# Side-chain substitutions in a minibinder for a Chamaesiphon PIN domain protein

The target, a PIN domain-containing protein from Chamaesiphon, is represented by this sequence: MKILIDAQCFLWWFVEPDRLSAPTIAAISDETNSIWFSVASVCELTIKVSLGTLSLPEPIDSYLASRMKKLRAQFLDIRADQVLKLAMLPLDRFDLILLTQARVEGMTLVTANPDLADRDVEILLNESDEGNTQRMSVSQRARSELASSKSLNR

The starting design is a 64-residue minibinder: MSEEVREKVQKIFLKIFKELNVLASELEKSIDPHDPETAAIIKKIMKDIKKDLKRLKKVLEESK

Predicted structure:
């Protein structure tokens, strides 16, 4: 199948893979699936880096070049009509553009946002609670000590 | 948000996303992004994106 991954799941794959549920890992790891990453998500990451709410280990262009190859992912272009919808939204609603793209392209949307729903879009929700509750308690302490964990959770 | 601000935001977003689509294309075509020719192209695109993002941020702050 064709999967469209959101920015949060993309980051977690490389930085905090324990935040990914088993179904999410299985979908990304299955070589019969094609993996897509939207230019809308590139915009989201670029904005967050410029605002200082996200820190990457290298400039975003280099980061994307290497990580897209490691993930065997393809960029999904954004059309002008989709951009106009984004201009009507707060800068934190890139997820609505991803729903539109997934519907148009016939993709399954892999997302960490539990509030997304669309009757015409298959959604694979990454539920952070599918991990062990005991592990989550330990992970919560570790993450509360990391100042940048806030940017990873968005 | 006034209609004039909304149109300005739309125009800036359209430009940013055109630049981002070009960036995505260049990153997919490149075997080695550190190749001097590729690096120069990407560096110019990133400079233009950064400038347009600063402009967008200013317009959005003025609309609050």
């Amino acid at each position: 199948m064709k999967i469209l991954i959101d920015a949060q799941c993309f980051l977690w794959w490389f930085v905090e893979p324990d935040r990914l549920s088993a179904p999410t890992i299985a979908a990304i790891s299955d070589e019969t699936n094609s993996i897509w990453f939207s230019v809308a998500s590139v915009c989201e990451l670029t904005i967050k880096v410029s605002l200082g709410t996200l820190s990457l280990p290298e400039p975003i262009d280099s980061y994307l070049a290497s990580r897209m190859k490691k993930l065997r992912a393809q960029f999904l272009d954004i059309r002008a009509d989709q951009v106009l919808k984004l201009a009507m939204l707060p800068l934190d609603r890139f997820d609505l553009i991803l729903l539109t793209q997934a519907r148009v392209e016939g993709m399954t949307l892999v997302t960490a946002n539990p509030d997304l729903a669309d009757r015409d879009v298959e959604i694979l929700l990454n539920e952070s609670d599918e991990g062990n509750t005991q592990r989550m308690s330990v992970s919560q302490r570790a993450r509360s000590e990391l100042a940048s964990s806030k940017s990873l959770n968005r | 948000m006034s209609e004039e601000v909304r149109e300005k935001v739309q125009k800036i977003f359209l430009k940013i996303f055109k630049e981002l689509n070009v960036l995505a294309s260049e990153l997919e075509k490149s075997i080695d992004p550190h190749d001097p020719e590729t690096a120069a192209i990407i560096k110019k695109i990133m400079k233009d994106i950064k400038k347009d993002l600063k402009r967008l941020k200013k317009v959005l702050e003025e609309s609050k």

The target site combines a largely nonpolar helical surface, including Val39, Cys43, Ile47, Val83 and Leu84, with a strand bearing Phe75 and a loop running through Leu89, Pro90 and Leu91. The binder presents two helices to it. Nothing here has been assayed: all structures and effects on binding are model predictions. Each trial modifies the best design so far, called the baseline, and is compared with it.

## Leucine in place of Ala24

The predicted effect of leucine in place of Ala24 on binding is strongly unfavorable. Alanine, in the binder's first helix, rests against target Phe75, whereas the variant cannot be placed reliably on the target. There may be room for little more than a methyl group here.

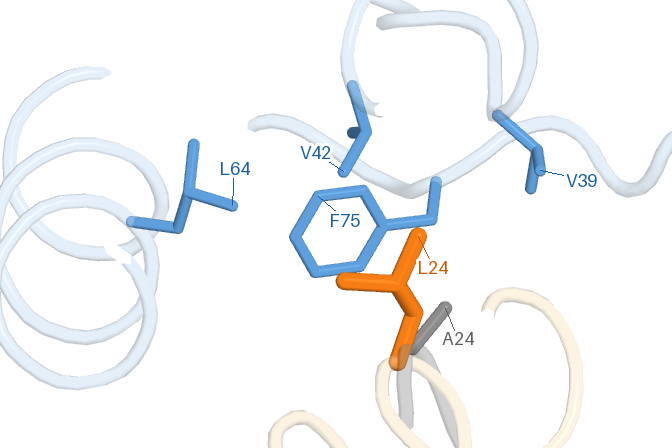
Leucine in place of Ala24 near target Val39, Val42, Leu64 and Phe75, with the old side chain gray, the new one orange and target residues blue. These views use one predicted model apiece and draw its polar contacts as dashes; some don't hold up in repeat predictions, and the text doesn't count them.

## Alanine in place of Leu27

Alanine in place of Leu27 is expected to make the binder far inferior to the baseline. Leu27 also lies against target Phe75, about one helical turn further on, and shortening it leaves no dependable model of the complex. Its bulk probably helps bury the aromatic ring.

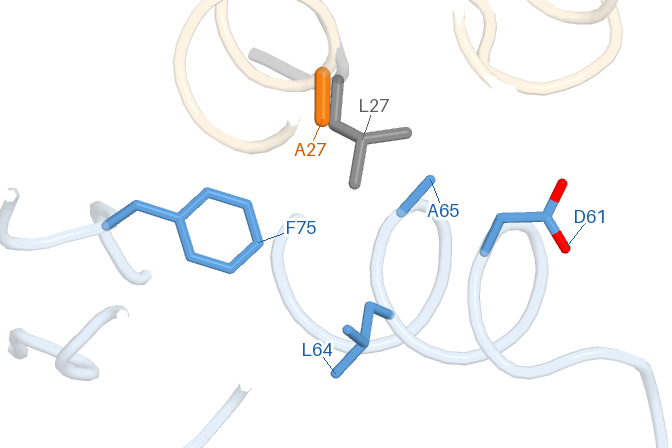
Alanine in place of Leu27, with target Asp61, Leu64, Ala65 and Phe75.

## Lysine in place of Leu14

Swapping in lysine in place of Leu14 leaves a weaker predicted binder. In the first helix, leucine covers target Ala80, Val83 and Leu84, while lysine only grazes Val83. A flexible, charged side chain seems a poor match for this nonpolar patch.

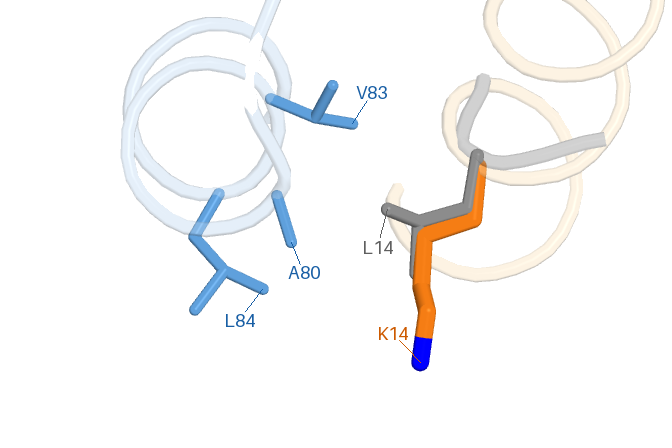
Lysine in place of Leu14, with target Ala80, Val83 and Leu84.

## Leucine in place of Asn21

Introducing leucine in place of Asn21 is predicted to lower binding sharply. This first-helix asparagine contacts target Asp77 and hydrogen-bonds to the backbone of Ile78. Leucine is similar in size but cannot make that bond, which may explain why the variant finds no settled position.

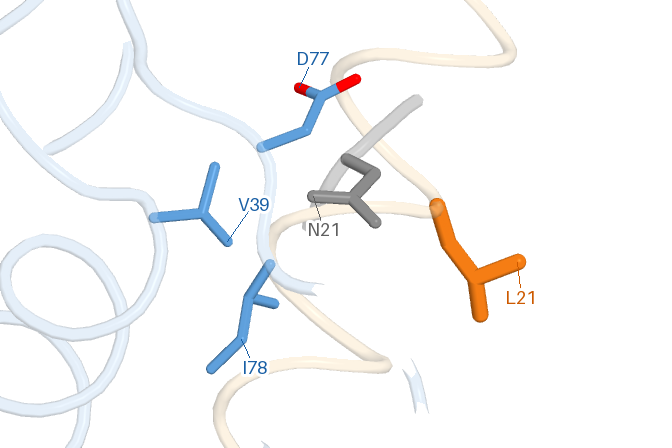
Leucine in place of Asn21, overlaid on the earlier pose, with target Val39, Asp77 and Ile78.

## Glutamine in place of Glu28

In this binder, glutamine in place of Glu28 boosts predicted binding, and the variant becomes the baseline. From the first helix, both residues lie against target Phe75 and hydrogen-bond to its backbone, so the contacts do not explain the gain. A neutral amide may be cheaper to bury than a carboxylate.

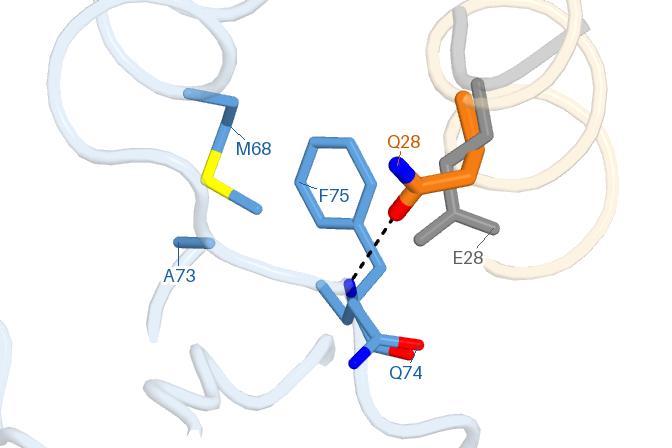
Glutamine in place of Glu28, with target Met68, Ala73, Gln74 and Phe75.

## Leucine in place of Gln10 and isoleucine in place of Leu53

Comparing leucine in place of Gln10 plus isoleucine in place of Leu53 with the baseline, the model gives the baseline a large advantage. In the first helix, Gln10 contacts target Leu84, but leucine merely brushes Val83. In the second, position 53 keeps target Thr46 and Ile47. Binder Leu14 also loses target Leu84, although binder Phe13 and Phe17 gain target Phe94 and Ile97, respectively. Lost coverage of Leu84 may matter, but neither substitution is isolated.

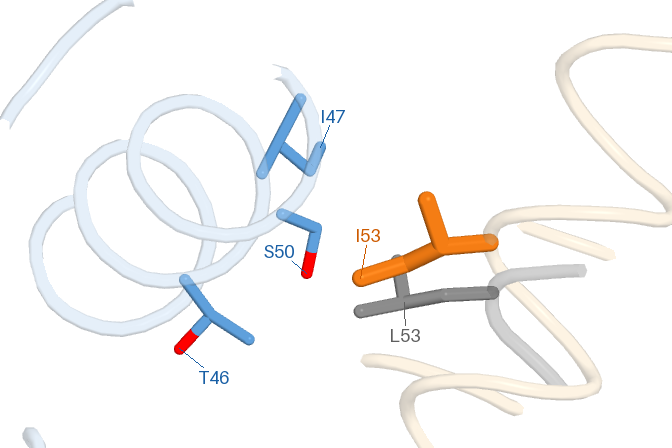
Isoleucine in place of Leu53, with target Thr46, Ile47 and Ser50.

## Lysine in place of Asp48

The computed effect of lysine in place of Asp48 on binding is favorable, and it joins Gln28 in the baseline. Neither side chain at this second-helix position touches the target steadily. Any benefit is presumably indirect, perhaps through overall charge or helix stability.

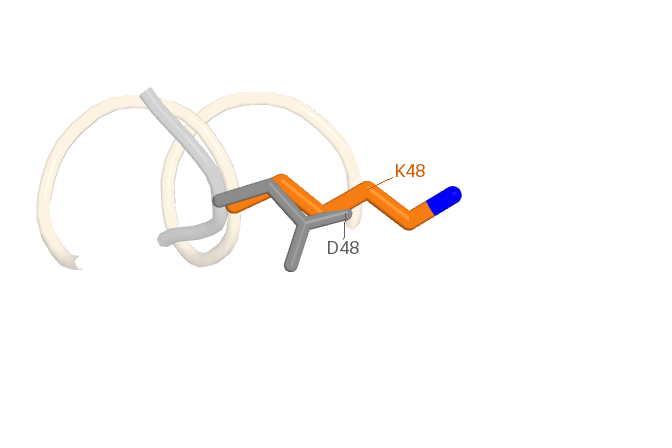
Lysine in place of Asp48, with no target residue near enough to be drawn.

## Methionine in place of Leu20

Methionine in place of Leu20 is expected to make the binder inferior to the baseline. Leucine, midway along the first helix, now sits on target Val42 and Cys43. Methionine keeps Cys43 and reaches Val39 and Thr46, but gives up Val42. The compact, branched side chain may fit better than the longer, flexible one.

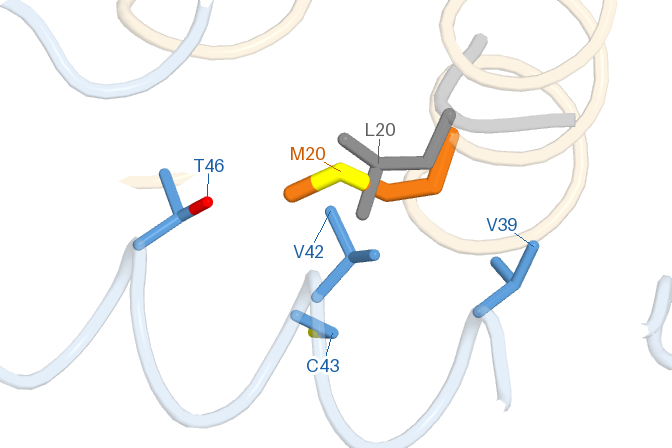
Methionine in place of Leu20, with target Val39, Val42, Cys43 and Thr46.

## Glutamate in place of Ala24 and asparagine in place of Asp32

Swapping in glutamate in place of Ala24 and asparagine in place of Asp32 leaves a much weaker predicted binder. In the baseline, Ala24 meets target Phe75, and Asp32, in a loop, only skims target Lys69. The variant has no reliable placement. Given the leucine result, crowding at position 24 is the likelier cause, though the pair leaves this unproven.

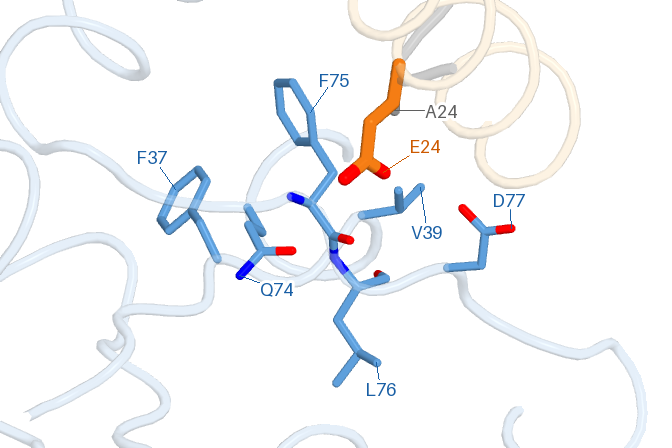
Glutamate in place of Ala24, overlaid on the earlier pose, with target Phe37, Val39, Phe75 and Asp77.

## Glycine in place of Leu20

Introducing glycine in place of Leu20 is predicted to lower binding greatly. Leucine's packing on target Val42 and Cys43 gives way to faint contact with Val39 and Cys43. Binder Met1 and Val9 lose target Leu89, and binder Gln10 loses target Leu84, despite new contacts elsewhere. Glycine probably leaves a cavity and may loosen the helix.

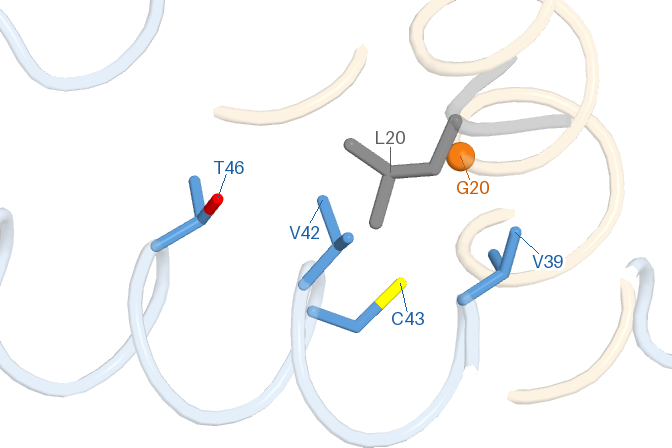
Glycine in place of Leu20, with target Val39, Val42, Cys43 and Thr46.

## Glutamine in place of Phe13 and asparagine in place of Phe17

Together, glutamine in place of Phe13 and asparagine in place of Phe17 severely reduce predicted binding. Both rings project from the first helix: Phe13 onto target Cys43, Ile47, Pro90 and Leu91, and Phe17 onto target Cys43, Ile78, Val83, Pro90 and Phe94. With amides there, no trustworthy complex emerges, plausibly because the hydrophobic center of the interface is gone.

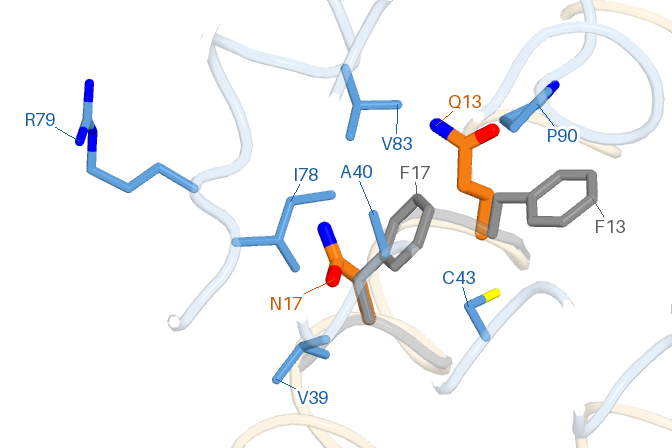
Glutamine in place of Phe13 and asparagine in place of Phe17, overlaid on the earlier pose, with target Cys43, Ile78, Val83 and Pro90.

## Phenylalanine in place of Asp32

Phenylalanine in place of Asp32 roughly ties with the baseline in predicted binding and is not kept. The loop aspartate scarcely reaches target Lys69, whereas the ring lies on target Ser62, Ala65 and Ser66. This small, partly polar patch apparently offers an aromatic group little reward.

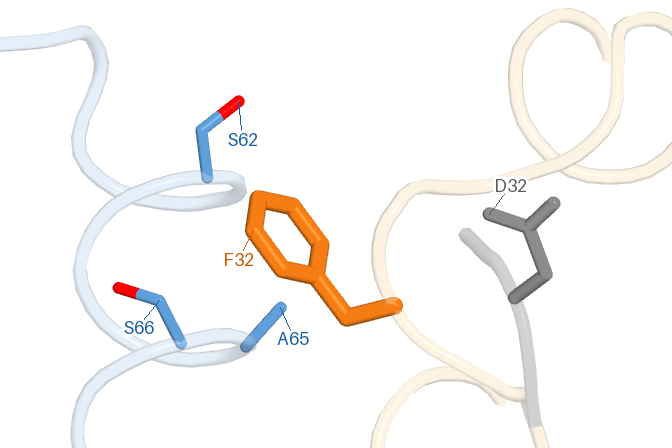
Phenylalanine in place of Asp32, with target Ser62, Ala65 and Ser66.

## Leucine in place of Phe13 and proline in place of Ile42

The modelled effect of leucine in place of Phe13 with proline in place of Ile42 is unfavorable for binding. Leucine keeps target Leu91 and adds Ala87, but loses Cys43, Ile47 and Pro90, and neighboring contacts rearrange. Proline gives up isoleucine's contact with target Asp61 and, lacking a backbone amide hydrogen, may disturb the second helix. Either substitution could be responsible.

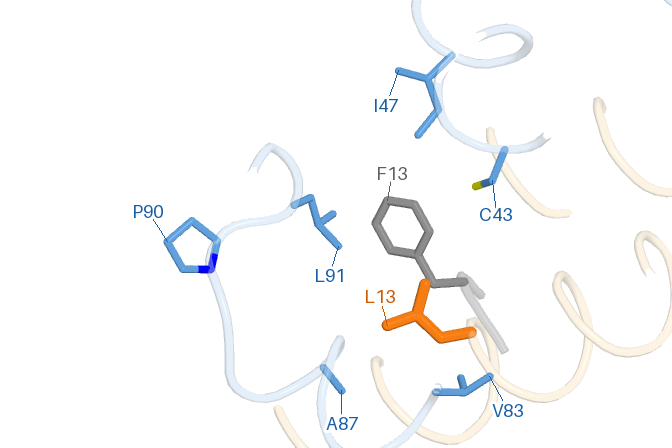
Leucine in place of Phe13, with target Cys43, Ile47, Ala87, Pro90 and Leu91.

## Glutamate in place of Phe17

Glutamate in place of Phe17 is expected to make the binder far inferior to the baseline. Without the ring among target Cys43, Ile78, Val83, Pro90 and Phe94, the binder's position becomes uncertain. Altering this residue alone is therefore enough, probably because a charge is costly to bury in a nonpolar pocket.

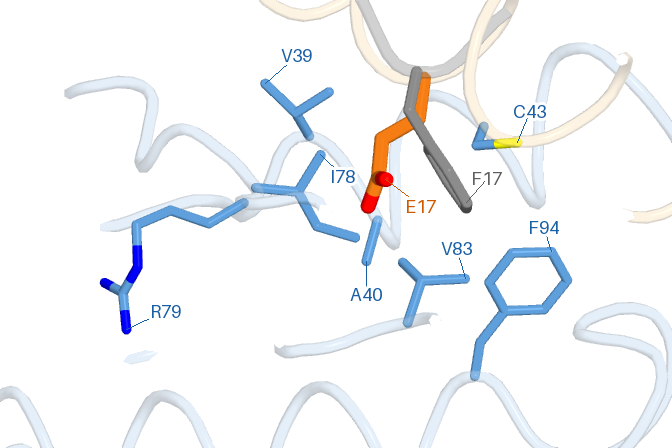
Glutamate in place of Phe17, overlaid on the earlier pose, with target Cys43, Ile78, Val83 and Phe94.

## Leucine in place of Ala24 and phenylalanine in place of Ile49

Swapping in leucine in place of Ala24 and phenylalanine in place of Ile49 leaves a far weaker predicted binder. Ala24 contacts target Phe75, and Ile49, in the second helix, just reaches target Thr46. The variant yields no convincing complex. Leucine at 24 did this alone, so little can be concluded about position 49.

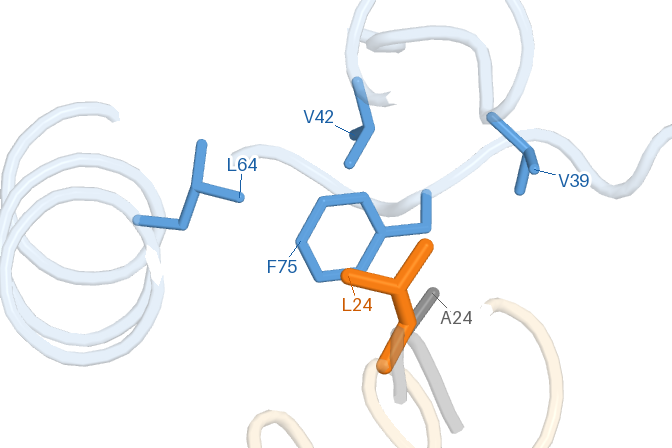
Leucine in place of Ala24, with target Val39, Val42, Leu64 and Phe75.

## Methionine in place of Gln10 and isoleucine in place of Leu53

Introducing methionine in place of Gln10 and isoleucine in place of Leu53 is predicted to raise binding, and both enter the baseline. Methionine extends glutamine's contact with target Leu84 to Val83 and Leu89. Isoleucine sits firmly on target Thr46 and Ile47, which leucine only grazes in the baseline. Binder Arg6 gains target Leu89 and binder Leu20 gains target Val39, while binder Leu14 loses target Leu84.

The earlier pairing of Ile53 with Leu10 fared much worse, suggesting that position 10 needs methionine's unbranched reach. That variant also lacked Lys48, however, and Ile53 is never tested alone.

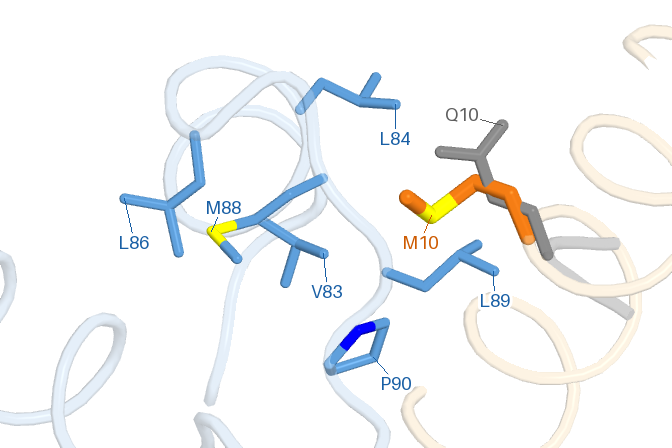
Methionine in place of Gln10, with target Val83, Leu84, Leu89 and Pro90.

## Aspartate in place of Pro36

In this binder, aspartate in place of Pro36 does not appreciably alter predicted binding, and the baseline stands. Neither residue, early in the second helix, makes lasting contact with the target, which fits the neutral result.

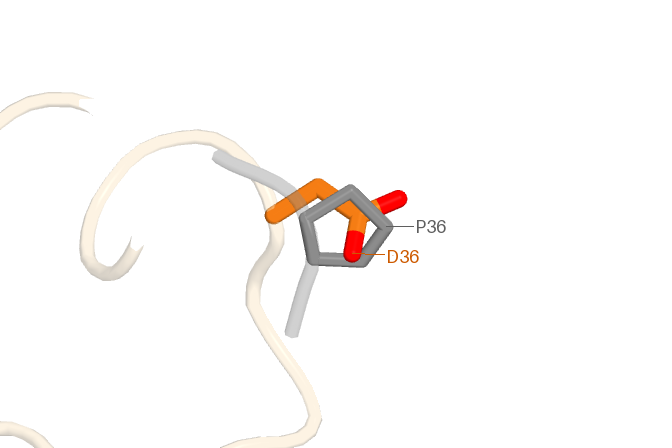
Aspartate in place of Pro36, with no target residue near enough to be drawn.

## Tryptophan in place of Ala24

Between tryptophan in place of Ala24 and the baseline, predicted binding heavily favors the baseline. Alanine fits against target Phe75, but with the bulky indole the model cannot settle the binder on the target. The result agrees with leucine and glutamate, pointing to limited space.

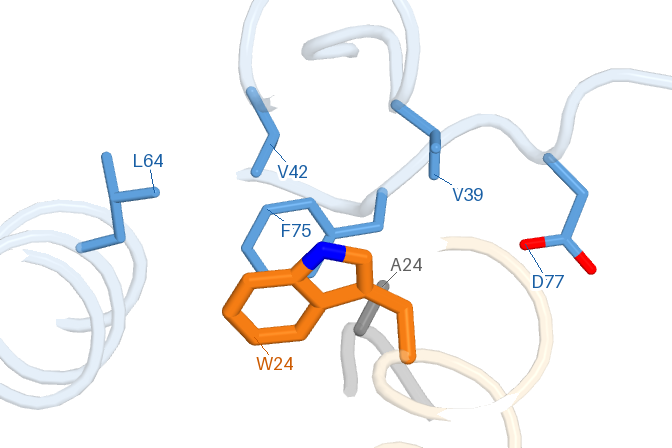
Tryptophan in place of Ala24, with target Val39, Val42, Leu64, Phe75 and Asp77.

## What the target wants from a binder

The best design carries Met10, Gln28, Lys48 and Ile53. It is predicted to bind far better than the starting design, with a confidently modelled interface. Its sequence is: MSEEVREKVMKIFLKIFKELNVLASELQKSIDPHDPETAAIIKKIMKKIKKDIKRLKKVLEESK

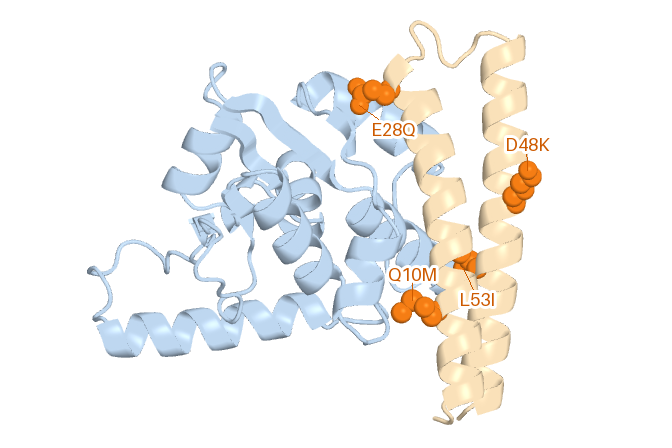
The final complex, with the target pale blue, the binder pale orange and side chains that differ from the start as orange spheres.

The predictions favor a hydrophobic stripe along the binder's first helix. Phe17 fills the pocket around target Ile78, Val83 and Phe94, with Phe13 beside it, although position 13 is only tested in pairs. Leucine suits position 14, against target Ala80 and Val83, and position 20, against target Val39, Val42 and Cys43. Methionine at 10 extends the stripe to target Leu84 and Leu89.

Around target Phe75, the predictions favor a small residue at binder position 24 and leucine's bulk at 27. The amides of binder Asn21 and Gln28 supply hydrogen bonds to the target backbone at Ile78 and Phe75. The second helix adds Ile53 against target Thr46 and Ile47, while Lys48 appears to help without steady contact.

The substitutions to avoid, on these predictions, are those that put charge at binder position 14 or 17, enlarge 24, shrink 20 or 27, or remove the hydrogen-bonding group at 21. Extra contacts alone, as at position 32, need not improve predicted binding.